Minibinder variants against an aromatic-ring-hydroxylating dioxygenase beta subunit

The target was the aromatic-ring-hydroxylating dioxygenase beta subunit from Actinomycetes.

Target sequence: MDGSLVTGIHQLYARQSHLIDGGHADAWARTFTPDGEFHSPTYPAPVVGRDRLRAFAEDFAHAAREAGEVRRHVVTNLFVESADTTQAQVSAYLQVIGTRVTGDTAILRFTTVSDRLVRDGQDWRIARRDVRRDDTA

Starting binder sequence: GLREKVREIKEALAEALKAIRAIDKGKRKFYKNKILKLASEIEKMIYGKMTKEEKKEFKEITEQLVKQINNDYRDEYDLASYRLEKLLKEVMAK

Here is the predicted structure of the unmutated complex.
Amino acid sequence: MDGSLVTGIHQLYARQSHLIDGGHADAWARTFTPDGEFHSPTYPAPVVGRDRLRAFAEDFAHAAREAGEVRRHVVTNLFVESADTTQAQVSAYLQVIGTRVTGDTAILRFTTVSDRLVRDGQDWRIARRDVRRDDTA
Amino acid sequence: GLREKVREIKEALAEALKAIRAIDKGKRKFYKNKILKLASEIEKMIYGKMTKEEKKEFKEITEQLVKQINNDYRDEYDLASYRLEKLLKEVMAK
């Protein structure tokens, strides 16, 4: 597996977290492909396409602001299962950590993601994200 | 009326959040049932003002609320709660 491919994938995940945490919803949505899909057992239907992904990220940011809480998406244990010049399969842990004005910090969500990536020019983009929860619904 | 029911559901959403933070299963169940009842009553009051897309969104949000009130993922509850209030504001502004 080419190390430059892996480095590019790591940059995607790091940038993605900074974008959603910083309120850059359109740029966050563009870390997905135009028809990109975000699947989670939390939602009755997947979030499909950049317009809906942008709206999701905007709503997330507004909800965090209304809660009086700074939230950070922390991606760890990023494992590139396979990659070539056009596609990749990635697994990772994803935490959402919240800090309130009072200084209290808590893990708000701990999930795993399984992502299918495609290459768009020199950029990696997520075609499909599947989120899994450790609690059984 | 509608404004009173909207105030009531906002209060119930806030109380459910407190129950989630306190890991209080009894209060979670109580406020889940209250939120579902209020949501149903509000839906009947605004049904004729909603588009097909808004009706679908209302159903999805209420399903999301039910899922999240039983789970400890507080940020997903906050998101569902925000989306409901936003949808109600938009429909009432018509």

All structures and binding outcomes here were predicted by modelling, and none was measured.

Trial 1 combined Y73→H and D75→N, a substitution set predicted to underperform the starting binder, which remained the parent sequence. The binder's loop residue Y73 had rested against target R109, T111 and R133 and hydrogen-bonded to the F110 backbone. D75, in binder helix 4, had formed a salt bridge with target R109. The variant could not be placed reliably, so a smaller ring and a lost charge were only possible explanations.

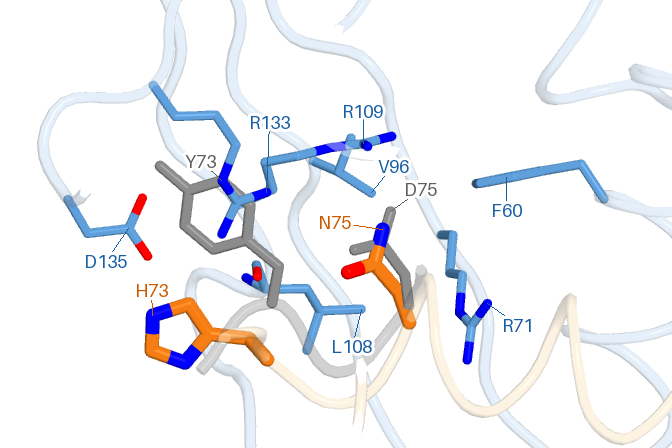
Y73→H and D75→N near target L108, R109 and R133, with old side chains gray, new ones orange and target residues blue. Dashes in these pictures mark polar contacts in a single prediction; the text goes by what most predictions agree on, which may be fewer bonds.

In trial 2, the verdict on Y73→A with E85→K was improved predicted binding. Alanine kept only the contact with target R109. In helix 4, E85 had lacked a steady partner, whereas lysine formed a salt bridge with target E66. Binder R74 also gained a backbone hydrogen bond to target L108. The new charge pair may have helped, but its effect was not isolated. Both substitutions entered the parent sequence.

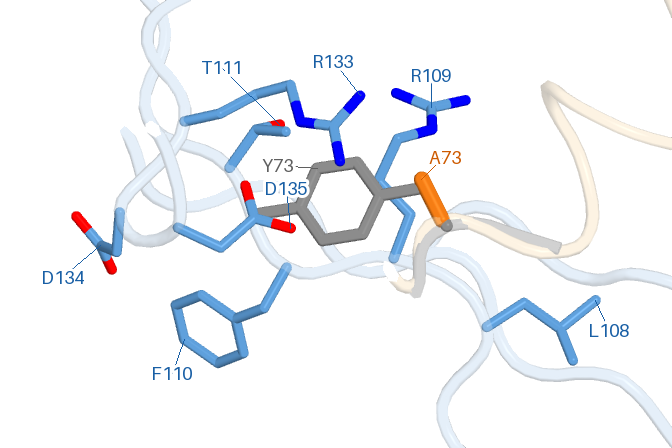
Y73→A beside target R109, F110, T111 and R133.

The takeaway for D75→E in trial 3 was that modelled binding deteriorated. Glutamate kept the salt bridge to target R109 and the contacts with F60 and V96, but no longer packed against L108 or R109. Binder helix 3 also lost contacts with target P41, T42 and Y43. Since the charge was unchanged, the extra length probably disturbed the fit.

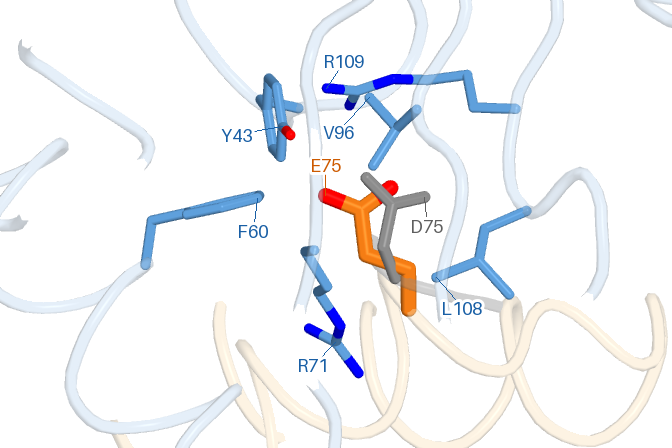
D75→E among target F60, V96, L108 and R109.

The trial 4 binder, carrying A73→Y and D75→E, was predicted to bind less well than the parent sequence. Tyrosine recovered its hydrogen bond to the target F110 backbone, and E75 still paired with target R109. However, position 75 lost contact with target V96, and binder R74 lost its backbone bond to target L108. The restored ring apparently did not offset the longer acid.

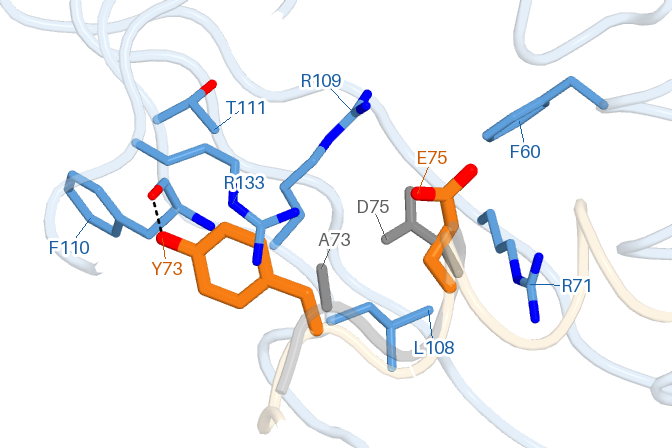
A73→Y and D75→E with target F60, R109, F110 and R133.

Trial 5 paired L17→K with D75→E, and its computed standing was below the parent sequence. Position 17, in helix 1, went from having no steady contact to grazing target A67. E75 again held its salt bridge to target R109 while losing V96, and the backbone bond between binder R74 and target L108 disappeared. The resemblance to the previous trial suggested that glutamate contributed to the decline.

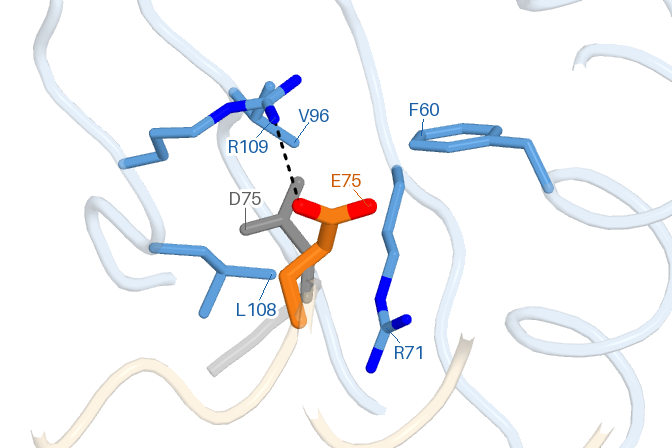
D75→E beside target R71, V96, L108 and R109.

For trial 6, the verdict on D78→Q was reduced predicted binding. This helix 4 aspartate had formed a salt bridge with target R71 while lying near the like-charged E69. Glutamine hydrogen-bonded to R71 and touched target A67, while helix 3 lost contacts elsewhere. The charge pair seemed to be worth more than relief from the neighbouring acid.

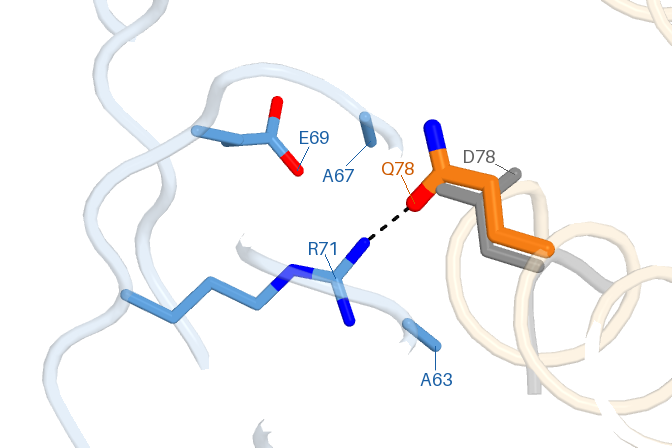
D78→Q near target A67, E69 and R71.

The takeaway for D75→W with L79→N in trial 7 was that predicted binding deteriorated sharply. L79, in helix 4, had lain against target Y43, F56 and D59. No dependable pose emerged for the variant. A bulky ring in place of the acid facing target R109, or a polar amide against an aromatic patch, could each have been costly.

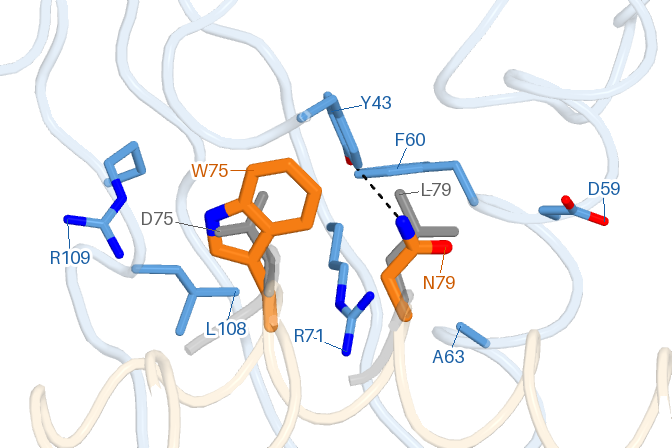
D75→W and L79→N with target Y43, D59, F60 and R109.

In trial 8, the binder carrying E60→P, N71→H, D72→G and D75→F underperformed the parent sequence in modelled binding. In helix 3, E60 had touched target P44 and N71 had touched target R133, while loop residue D72 made only glancing contacts. The new arrangement was too uncertain to interpret. Proline can disrupt a helix and phenylalanine cannot form a salt bridge, but no single substitution could be blamed.

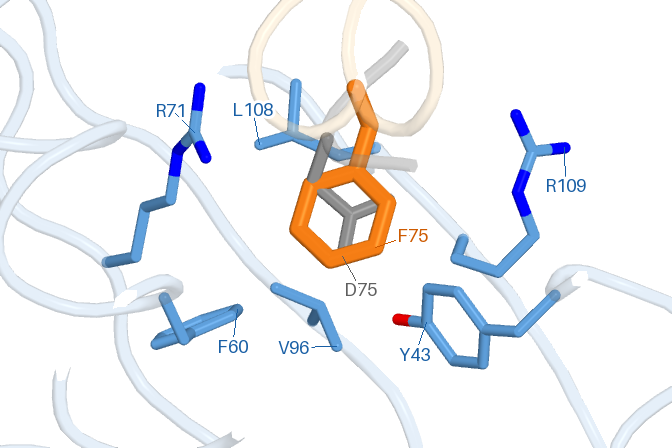
D75→F among target F60, V96, L108 and R109.

Trial 9 made the substitution Q68→V, which was predicted to outperform the parent sequence. This helix 3 glutamine had contacted target T42 and hydrogen-bonded to R133, and valine kept only the T42 contact. A compact nonpolar side chain may have suited the threonine's methyl group better than a flexible amide did. V68 was carried forward.

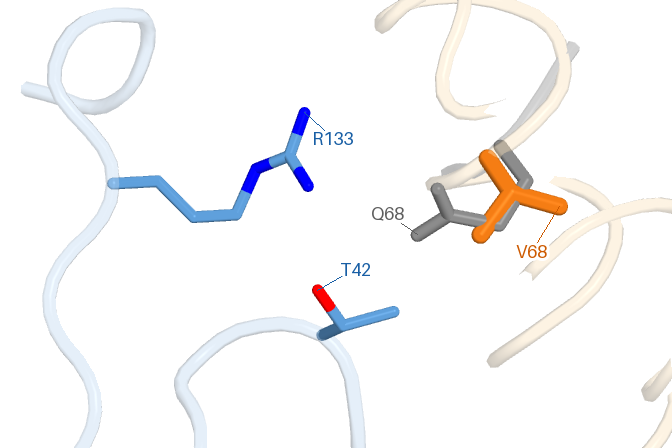
Q68→V beside target T42 and R133.

The verdict on A73→Y in trial 10 was essentially unchanged predicted binding. Alanine had only brushed target L108 and R133. Tyrosine lay against target R109, T111 and R133 and bonded to the F110 backbone. The contacts did not explain why this brought no gain, and the parent sequence kept A73.

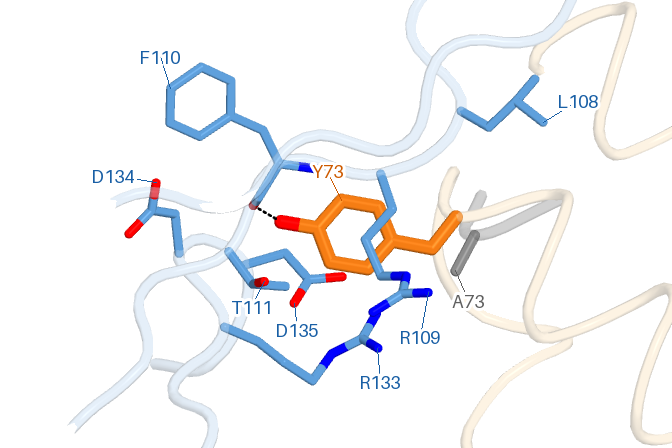
A73→Y near target R109, F110, T111 and R133.

For Y82→N in trial 11, the takeaway was a large drop in computed binding. The helix 4 tyrosine had covered D59, H62 and A63 on a target helix. Asparagine reached only A63 and E66, and the salt bridge between binder K85 and target E66 was lost. A small amide probably could not replace the ring's broad packing surface.

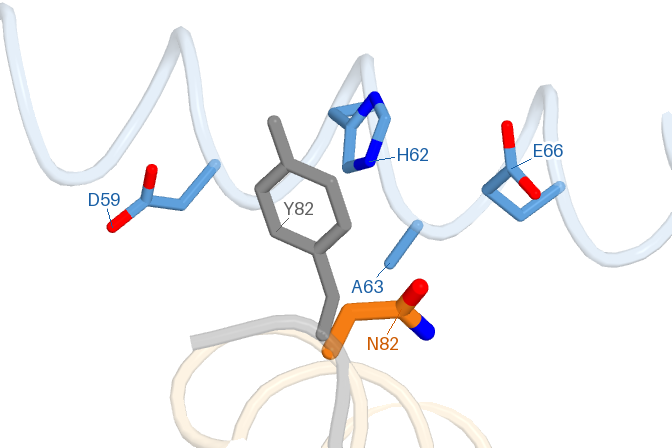
Y82→N facing target D59, H62, A63 and E66.

The trial 12 binder, carrying A73→Y and D75→E, roughly matched the parent sequence in predicted binding. This time tyrosine touched target T42 and hydrogen-bonded to R133 and D135. E75 retained the salt bridge to target R109, although binder E76 lost its own bridge to that residue. Gains and losses may have balanced, and neither substitution was kept.

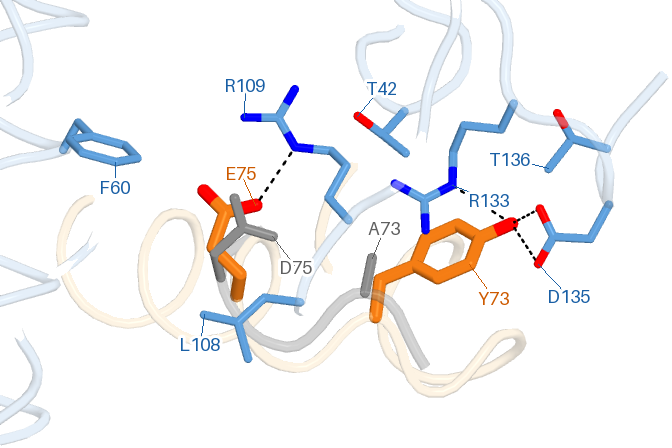
A73→Y and D75→E with target T42, R109, R133 and D135.

Trial 13 applied D75→E alone, now in the V68 background, and its predicted standing was below the parent sequence. The salt bridge to target R109 and most other contacts survived, but close packing against R109 did not. As in trial 3, the shorter acid appeared to fit better when binder position 73 was alanine.

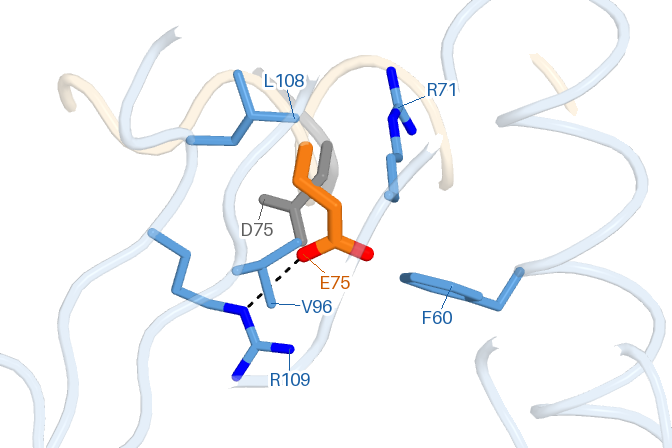
D75→E among target F60, R71, V96, L108 and R109.

In trial 14, the verdict on R21→E was greatly reduced predicted binding. R21, in helix 1, had sat near target R100, so reversing its charge might have looked favorable, yet glutamate found no steady partner. Binder D75 also lost its contacts with target F60 and V96. That hinted at a shifted pose, but the local contacts did not explain so large a loss.

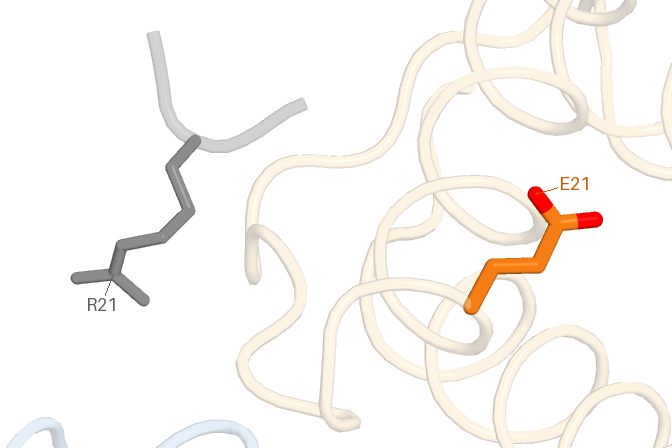
R21→E, with the old binder laid onto the new pose and no target residue close enough to draw.

The takeaway for Y82→T in trial 15 was that modelled binding weakened. Threonine kept the contact with target H62 and added a hydrogen bond to E66, but gave up D59 and A63. Together with the asparagine result, this suggested that the target helix preferred a broad ring to a small polar group.

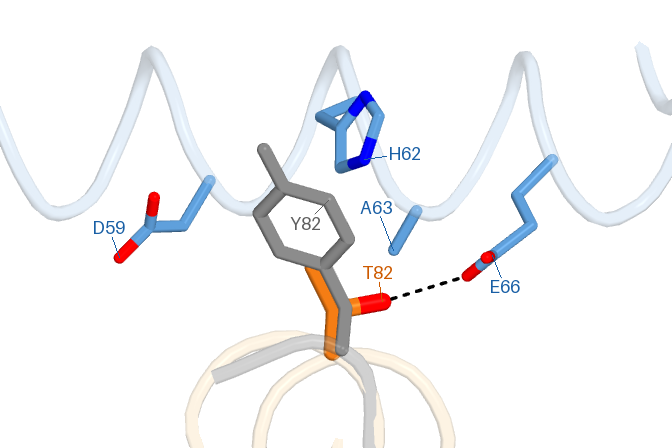
Y82→T facing target D59, H62, A63 and E66.

The binder carrying E63→Y in trial 16 was predicted to bind better than the parent sequence. The helix 3 glutamate had scarcely reached target P44, whereas tyrosine spread across T42, Y43 and P44. Binder E60 gained a salt bridge with target R52, and binder Q64 a hydrogen bond to target Y43. Fuller coverage of this target loop probably outweighed the losses, which included the salt bridge from binder E76 to target R109. Y63 joined the parent sequence.

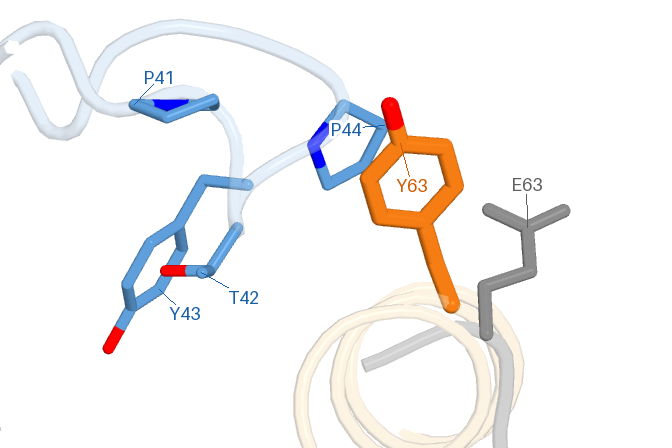
E63→Y beside target P41, T42, Y43 and P44.

Trial 17 combined I23→K, D72→G, A73→Y and D75→E, a set predicted to outperform the parent sequence. Loop position 23 had no steady target contact before or after. Glycine at 72 gave up a backbone hydrogen bond to target D135 but also removed a negative charge beside it. Y73, where alanine had touched only target R109, settled against T42, R133 and D135 and hydrogen-bonded to D135. E75 kept the salt bridge to target R109. Less repulsion around D135 may have helped, though no substitution could be credited alone. All four were carried forward.

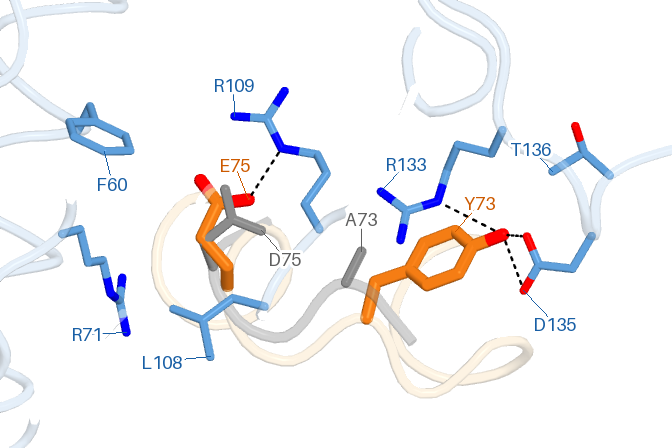
A73→Y and D75→E with target L108, R109, R133 and D135.

The verdict on E76→V in trial 18 was much weaker predicted binding. This helix 4 glutamate had hydrogen-bonded to target T42, leaned on R109 and formed a salt bridge with R133. Valine merely touched T42, and binder Q64 and K67 lost contacts with the same target loop. The acid appeared to link two parts of the site in a way that a short nonpolar side chain could not.

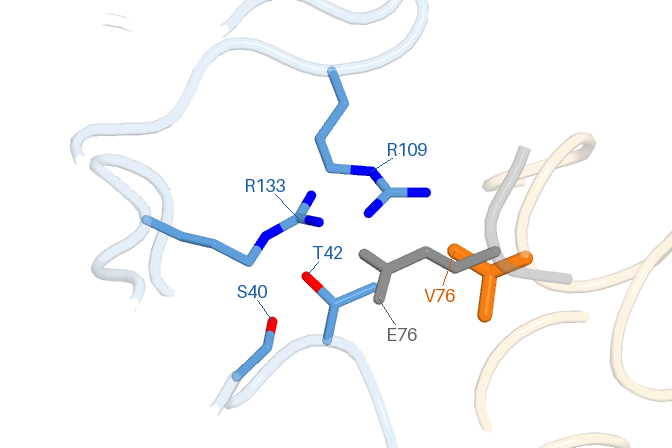
E76→V near target S40, T42, R109 and R133.

The best design overall came from trial 17 and was predicted to bind far better than the start, with a confidently modelled interface. It differed from the start by I23→K, E63→Y, Q68→V, D72→G, D75→E and E85→K, position 73 having returned to tyrosine.

Final binder sequence: GLREKVREIKEALAEALKAIRAKDKGKRKFYKNKILKLASEIEKMIYGKMTKEEKKEFKEITYQLVKVINNGYREEYDLASYRLKKLLKEVMAK

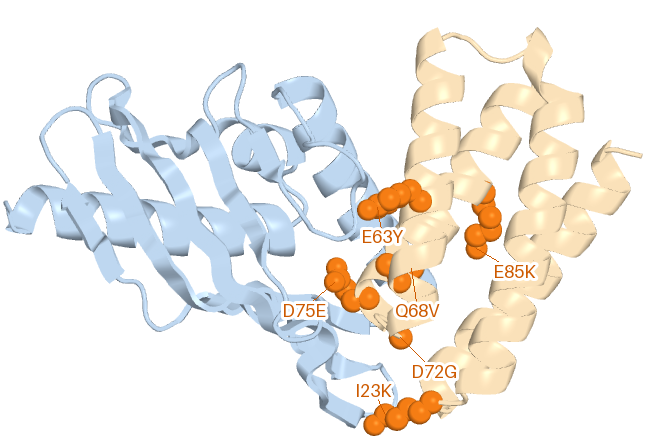
The whole final complex, with the target pale blue, the binder pale orange and side chains that differ from the start as orange spheres.

The predictions favored an interface carried by binder helices 3 and 4 and the loop between them. It had acids at 75, 76 and 78 facing target R109, R133 and R71, respectively. For packing, the models preferred tyrosine at 63 and a compact valine at 68 against the target loop around T42, and tyrosine at 82 against the target helix around H62. Binder L79 near target F56, and K85 opposite target E66, fitted this picture but were never varied alone. At 75, aspartate beat glutamate in single substitutions, and glutamate was tolerated only in variants where binder Y73 reached target D135.

The predictions argued against small polar residues at binder position 82, removing the charge at 76 or 78, and reversing it at 21. Every combination that removed the acid at 75 also fared worse.